Substitutions in an antibody Fv against a bacterial DUF5615 domain-containing protein

The target was a DUF5615 domain-containing protein from bacteria: MRILLDACVPRGLRRSLAGHDVSTAREMGWNKLPDDLLLGNVSYTFDVLVTVDKSMPFQQRLSSRPFGVILLRARTNRLADLLPLVPALLRALGEIKPGEVREVKA

The starting Fv, with VH and VL each numbered sequentially, was: VH: QVQLVQSGAEVKKPGASVKVSCKAFGYTSTDYNIHWVRQAPGQGLEWVGWIRFSNGVTKYAQKFQGRVTMTRDTSISTAYMELSRLRSDDTAVYYCARHDLSIIAQPLDVWGQGTMVTVSS VL: DIQMTQSPSSVSASVGDRVTIACRASQDVFGFLNWYQQRPGKAPQLLIYAADKLQSGVPSRFSGSGSGTDFTLTINSLQPEDFATYYCQQSVTPSWTFGGGTKLEIK

Here is the predicted structure of the unmutated complex.
């Protein structure tokens, strides 16, 4: 599964997602794209977008898109606070469908 | 040794349809996009659309909406472009080209040899 | 759609010359700008991607630069095999549009 970590997701989370093909928005050169261009590029290249941006699902119509979105919700966006979510994140990755938005929280 | 090999030249009458194939060799992943680009005689390059090979998601240039269909058969590593209601100004060489999902800026790094489609009355 | 304008449309130059080809986008392409070389009778080949990165096997006499909407391809010492047409292309959003091309003829 090809996974994109949004720019605000700490890069270190990638190490916990072994078995998946994980890229970051920064290494793709997408960290400065407006949201509509970012989501268009995700449609062409990835299966899942992992984000910490609570406003993204509210601001964008995601149900028609050919990828899933996983929203991580922790006390902070620091790696140490996101790492406890990894078991639930891995389960969500196994279940997520195109057009679905799923929350993973502590 | 990634290579794209296209089907042979076609001669069609106005109003007909054409289906061009593009077979990938030396590539074991289905994680790539196939783009179709055409070139009328003496003219520049025109993007027709693309298909994501792994899931069949497509996008077409607005000019071709309603006349083009892109499909793929993952079992034989082959992409297809079908253009319907052909006109004389659809006469062109049609290229397929690969977008490797691992390369930034999404370049077309491997091209097929091209398929000449001639539409004549 | 993002419009891509190339200039000049053609250029004649001698072996050893420095040639510069310009490409302008109608809006910011965020560095998603690629260059292709097409020799007569052949399919295009990728030359430069992401504005300034040389594709493997491309001679170092080729270089790309630019940002935002303005980009340049430079050939620093023109060789006989560089007689071709050059296209820029944006890949930030569909339709993935090409410039009109620049035909380079050797005098």

Every structure and binding outcome described here is a prediction drawn from a modelled interface, not a measurement.

1. The first trial combined VH D31Q/R52E/L101Q, and predicted binding fell far below that of the starting design. VH D31 and L101 had rested against target R2, while VH R52 had formed a salt bridge with target D47 and a hydrogen bond to the backbone of target F46. The variant could not be placed reliably. Glutamate facing target D47 would probably be repelled, but the three effects could not be separated.

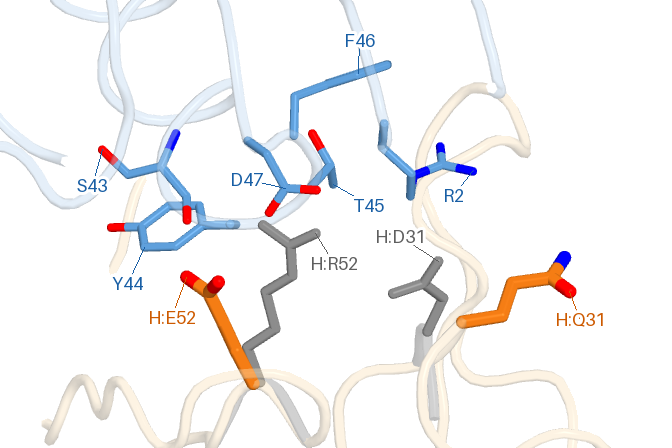
VH R52E and D31Q overlaid on the earlier pose near target R2 and D47, with old side chains gray, new ones orange and target residues blue. The close-ups each come from a single predicted structure, whose polar contacts are dashed; the discussion ignores those that don't recur across predictions.

2. VH H99W, made alone in the starting design, improved predicted binding. The histidine in CDR-H3 had only grazed target T45, whereas tryptophan packed against target M28, Y44 and T45. The larger side chain probably filled the space beside these residues better. This variant became the best design so far.

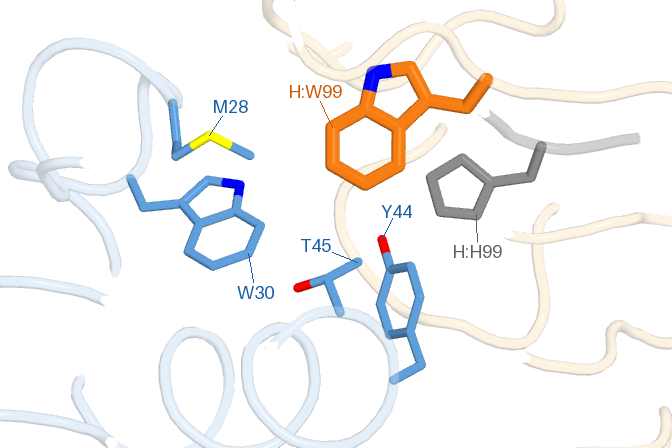
VH H99W beside target M28, W30, Y44 and T45.

3. With VH N33D/Q106L and VL F30L, the modelled interaction became much weaker than in the best design so far. VH N33 had hydrogen-bonded to the backbone of target Y44, and VH Q106 to target W30 and N41, while VL F30 had covered target L33, P34 and L37. No dependable pose emerged. Removing the amide hydrogen-bond donors or the aromatic ring could each have contributed.

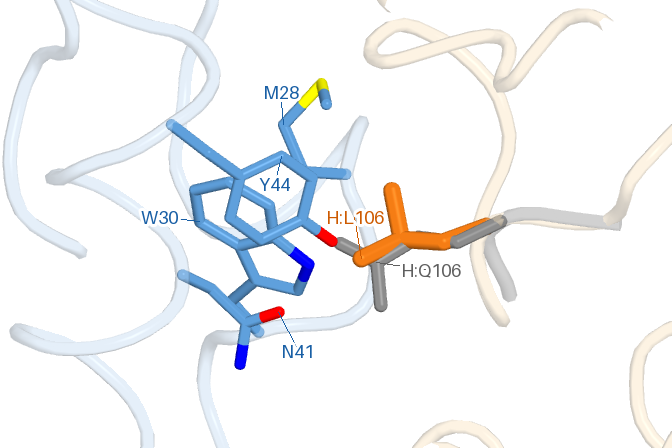
VH Q106L overlaid on the earlier pose near target W30 and N41.

4. Pairing VH L101E with VL F32Y greatly reduced predicted binding. VH L101 had lain against target R2, and VL F32 against target G29, W30 and L33. Glutamate near arginine might seem attractive, and tyrosine adds only a hydroxyl, but burying polar groups costs them their contact with water. Without a trustworthy model of the complex, that explanation remained tentative.

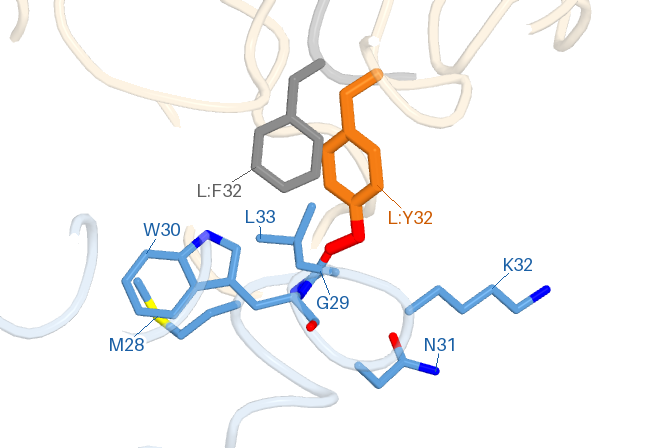
VL F32Y beside target G29, W30 and L33.

5. VH I104V with VL F30V made the modelled interaction far weaker. VH I104 had touched target M28, and VL F30 had spanned the nonpolar patch of target L33, P34 and L37. Both replacements were hydrophobic but smaller, suggesting that reach mattered at one or both sites, although the variant's placement was too uncertain to confirm this.

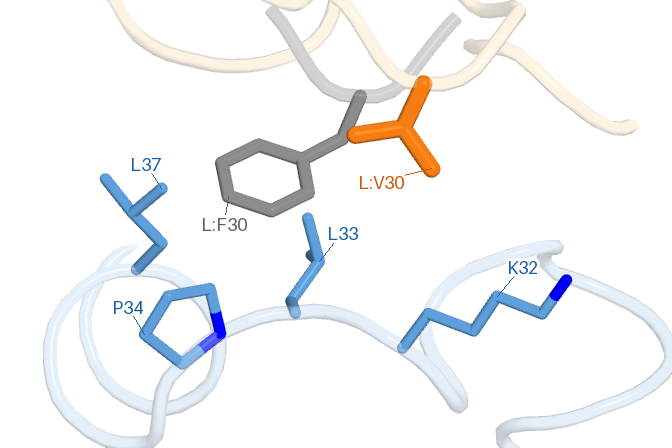
VL F30V beside target L33, P34 and L37.

6. The single substitution VH Q106Y reduced predicted binding. Like glutamine, tyrosine hydrogen-bonded to target W30 and N41, and it added packing against the latter. Elsewhere, however, VH N33 lost its bond to the backbone of target Y44, and VH V57 lost contact with target P66. Accommodating the ring may have shifted the binder enough to outweigh the local gain.

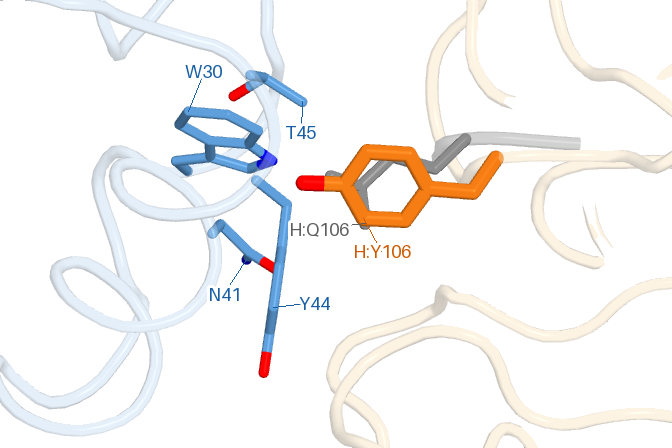
VH Q106Y beside target W30, N41 and Y44.

7. Under VH N33M/R52V, predicted binding dropped sharply. VH N33 and R52 had together hydrogen-bonded to the target backbone at Y44, T45 and F46, with the arginine also pairing with target D47. The new contacts could not be established, but neither nonpolar side chain could reproduce that network, which plausibly explained the loss.

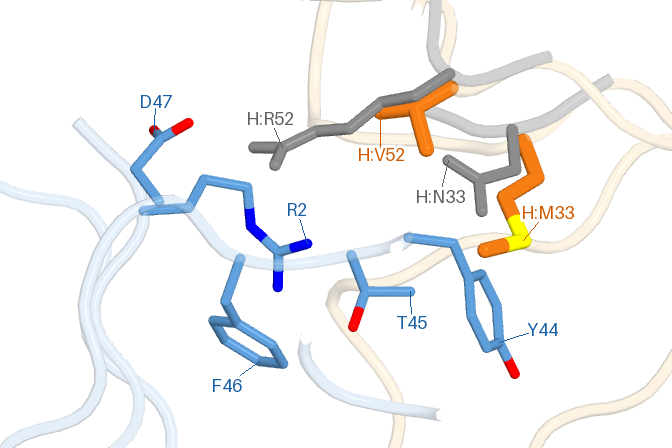
VH R52V and N33M overlaid on the earlier pose near target Y44, T45, F46 and D47.

8. The combination VH D31L/R52Y/I104T weakened the modelled interaction. VH L31 packed against target R2 without the former salt bridge. VH Y52 lay against target Y44 and T45 but lacked arginine's backbone bonds and its pairing with target D47. VH T104 traded packing on target M28 for a bond to its backbone, and the VL V92 backbone lost its bond to target N41. The new contacts apparently did not repay the lost polar ones.

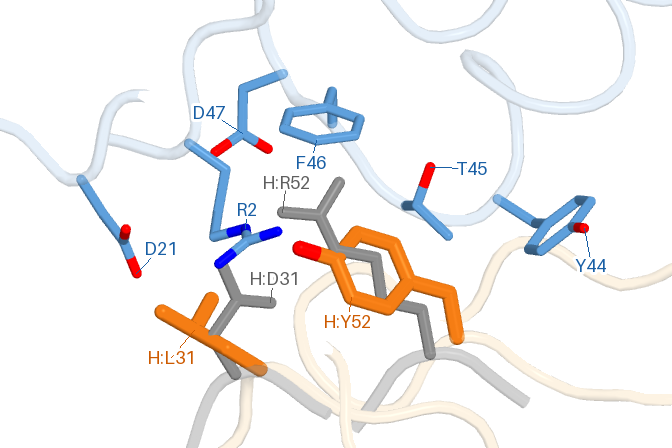
VH R52Y and D31L beside target R2, Y44, T45 and D47.

9. VH D31E left predicted binding about unchanged. The longer acid kept the salt bridge to target R2, added packing there and no longer sat close to the like charge of target D21. Meanwhile, VL W96 lost contact with target Y44. These effects may have cancelled, and the substitution was not kept.

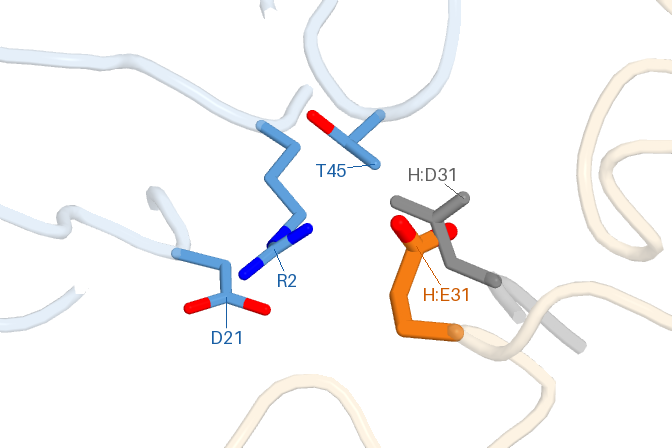
VH D31E beside target R2, D21 and T45.

10. When VH R52Q was joined by VL P94F, predicted binding was reduced. VL F94 reached target W30, N41, Y44 and T45, where proline had met only Y44. VH Q52, however, merely brushed target R2, giving up the salt bridge and backbone bonds. Hydrogen bonds from VH N33 to target Y44 and VH Q106 to target N41 also disappeared, as did VH V57 packing on target P66. These losses probably outweighed the broader aromatic contact.

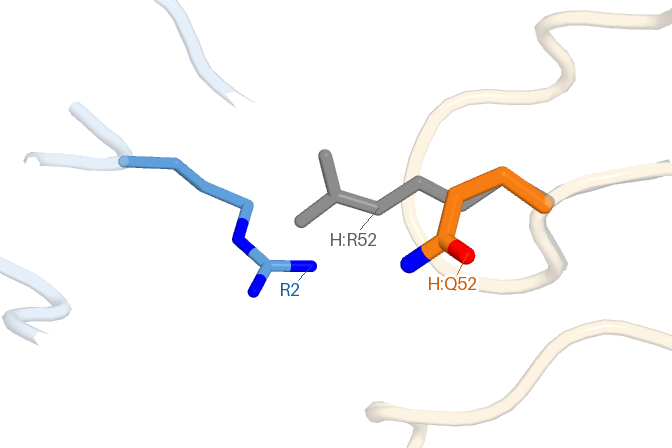
VH R52Q near target R2, with the earlier binder overlaid on the new pose.

11. VH V57N/W99R with VL T93K produced no clear change in predicted binding. VH N57 let go of target P66, VH R99 only skimmed target N41 and T45, and VL K93 kept threonine's contact with target L37. VH Q106 exchanged its bond to target N41 for packing and a backbone bond at target M28, perhaps compensating. Tryptophan's packing was thus dispensable in this combination, but the best design so far was retained.

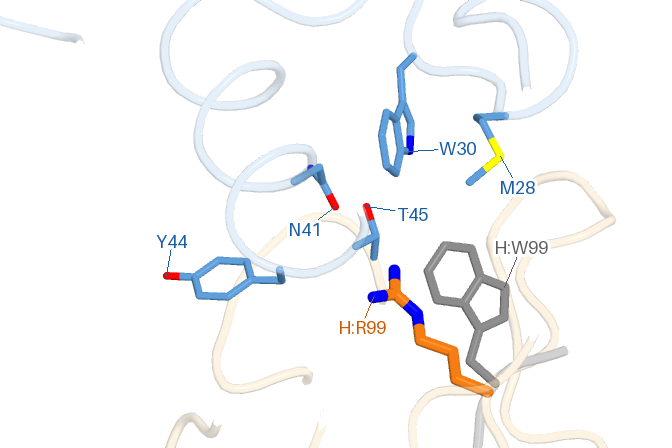
VH W99R beside target M28, N41, Y44 and T45.

12. With VH W50I and VL P94Y, the modelled interaction got stronger. VH I50 still packed against target Y44, while VL Y94 extended proline's contact with that residue to target G40 and N41. VH R52 and V57 also gained contact with target Y44, although VL W96 lost it. Shrinking one side chain while enlarging another may have improved the fit around the target's ring. Both substitutions were carried forward.

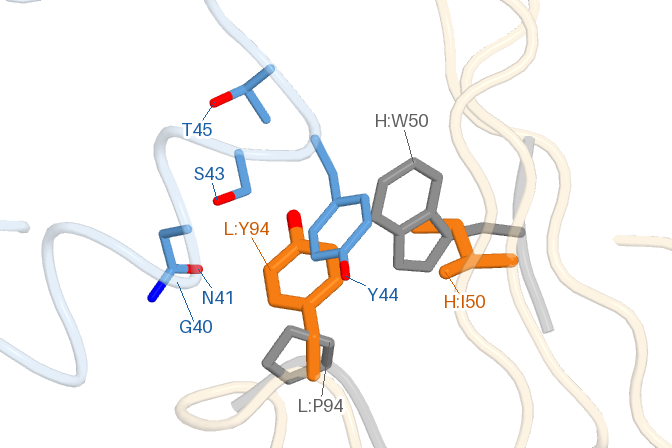
VL P94Y and VH W50I beside target G40, N41 and Y44.

13. VH K59D reduced predicted binding relative to that new design. Aspartate preserved lysine's packing on target Y44 and added a hydrogen bond to it. Elsewhere, VH W99 and I104 lost target M28, and VH D31 lost its packing on target R2, while VH I104 gained target G29 and VH Q106 gained target M28. This rearrangement, or the charge reversal itself, seemingly cost more than the new bond returned.

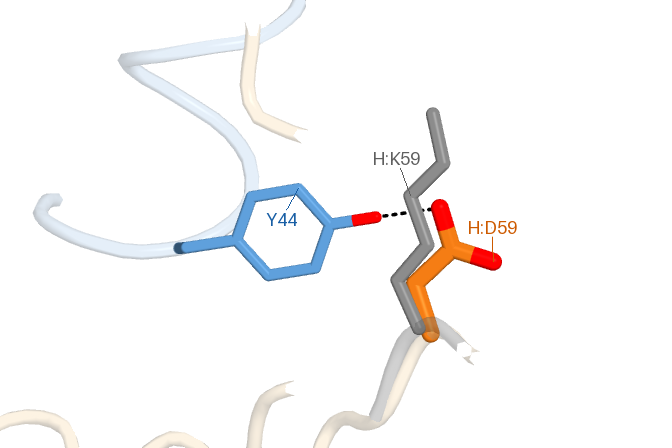
VH K59D beside target Y44.

14. Combining VH R52V/Q106W with VL F32I left the modelled interaction much weaker. The substitutions removed the arginine paired with target D47, the glutamine bonded to target W30 and N41, and the ring lying on target G29, W30 and L33. With all these sites altered and no credible pose, the loss could not be assigned to any one of them.

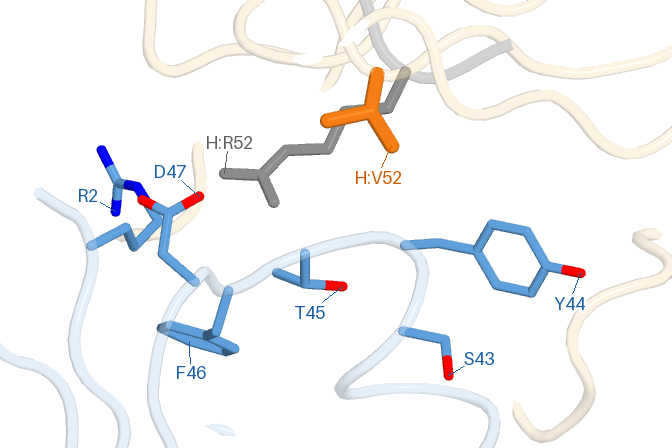
VH R52V beside target Y44, T45, F46 and D47.

15. VL F32V on its own lowered predicted binding. Phenylalanine had covered target G29, W30 and L33, whereas valine scarcely reached even the last of these. This isolated substitution suggested that hydrophobicity was not enough, and that the surface suited a broad, flat, nonpolar side chain.

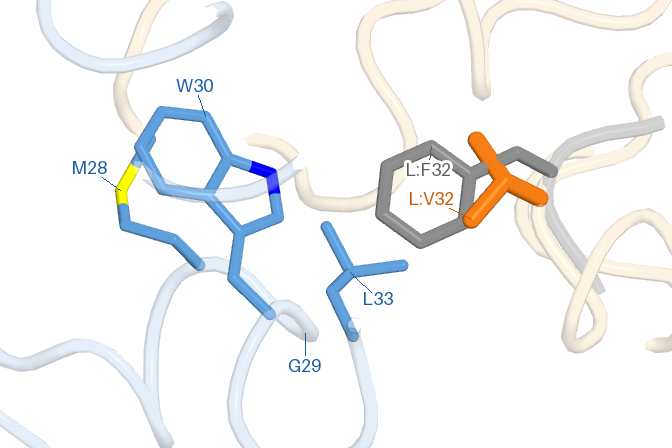
VL F32V beside target G29, W30 and L33.

16. After VH I50D/T58S, predicted binding was greatly reduced. VH D50 still lay against target Y44, and VH S58 lost only threonine's marginal contact with it. The contacts alone did not explain so large a fall. A plausible cause was the burial of a charged carboxylate against an aromatic ring, though neither substitution was tested alone.

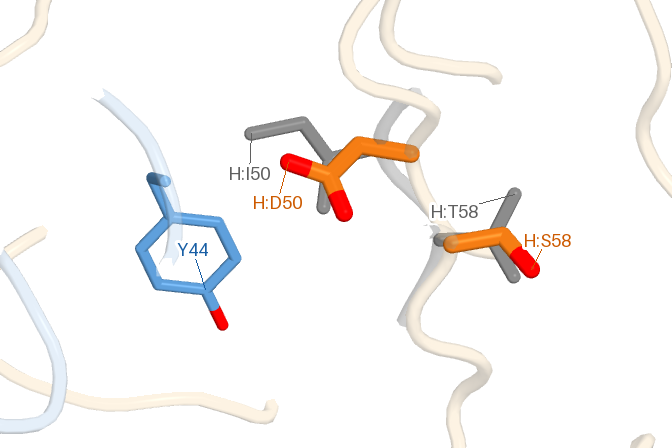
VH I50D and T58S beside target Y44.

17. VH D31N/A105P with VL Y94L improved predicted binding. VH N31 replaced the salt bridge to target R2 with a hydrogen bond and removed the like charge near target D21. VH P105 lost alanine's faint contact with target M28, and VL L94 kept only target Y44. VH L101 swapped packing on target R2 for a bond from its own backbone, VH I104 gained target E27, and VH W99 lost target M28. A stiffer CDR-H3 or reduced repulsion may have helped, although easing that repulsion in trial 9 had brought no gain. All three substitutions were kept.

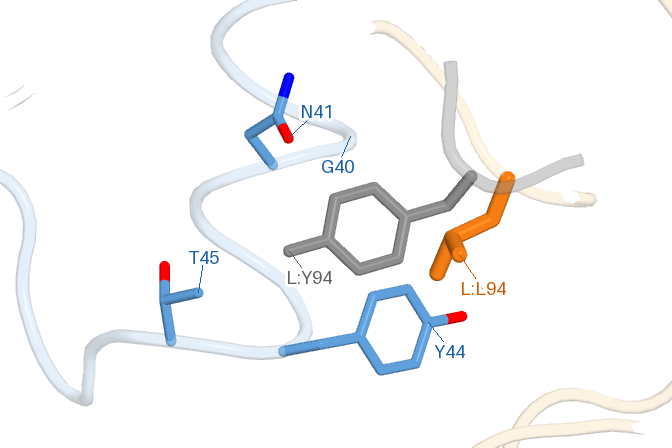
VL Y94L beside target G40, N41 and Y44.

18. VH Q106N with VL F30Y left the modelled interaction essentially as strong as before. VH Q106 had no stable target contact in the best design so far, and asparagine only grazed target W30 and N41. VL Y30 covered target L33, P34 and L37 just as phenylalanine had, suggesting that either ring could serve. Neither substitution was kept.

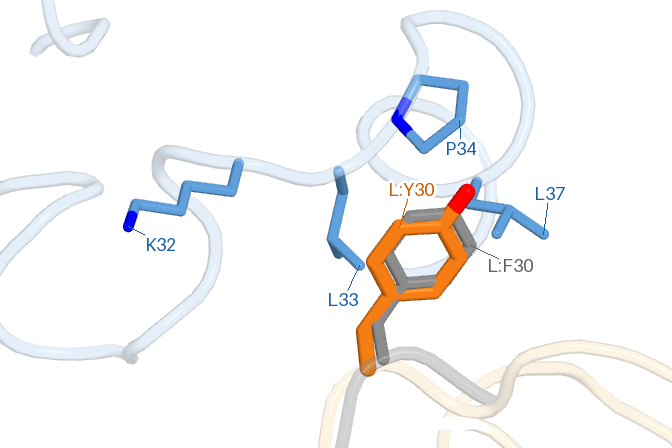
VL F30Y beside target L33, P34 and L37.

The best design overall came from trial 17 and differed from the start by VH D31N/W50I/H99W/A105P and VL P94L. Its predicted binding was greatly improved over the start, and its interface was modelled with moderate confidence.

Its sequence was: VH: QVQLVQSGAEVKKPGASVKVSCKAFGYTSTNYNIHWVRQAPGQGLEWVGIIRFSNGVTKYAQKFQGRVTMTRDTSISTAYMELSRLRSDDTAVYYCARWDLSIIPQPLDVWGQGTMVTVSS VL: DIQMTQSPSSVSASVGDRVTIACRASQDVFGFLNWYQQRPGKAPQLLIYAADKLQSGVPSRFSGSGSGTDFTLTINSLQPEDFATYYCQQSVTLSWTFGGGTKLEIK

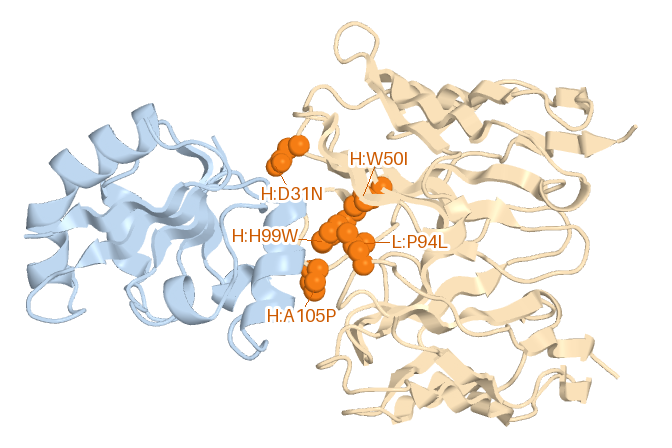
The final complex, with the target pale blue, the binder pale orange and side chains that differ from the start shown as orange spheres.

Against this target, the predictions favored a binder that surrounded target Y44 with packing from VH I50, V57 and K59 and VL L94, with VH W99 against neighbouring target T45. They favored arginine at VH 52 to bond to the target backbone and pair with target D47; every variant replacing it fared worse, though all carried other substitutions. Further hydrogen bonds linked VH N33 to the backbone of target Y44, VH N31 to target R2, and the VL V92 backbone to target N41. Aromatic rings at VL 30 and 32 suited the target surface from G29 to L37, and isoleucine at VH 104 suited target M28. The clearest things to avoid were valine at VL 32, tyrosine at VH 106 and aspartate at VH 59, and probably also an acid at VH 50.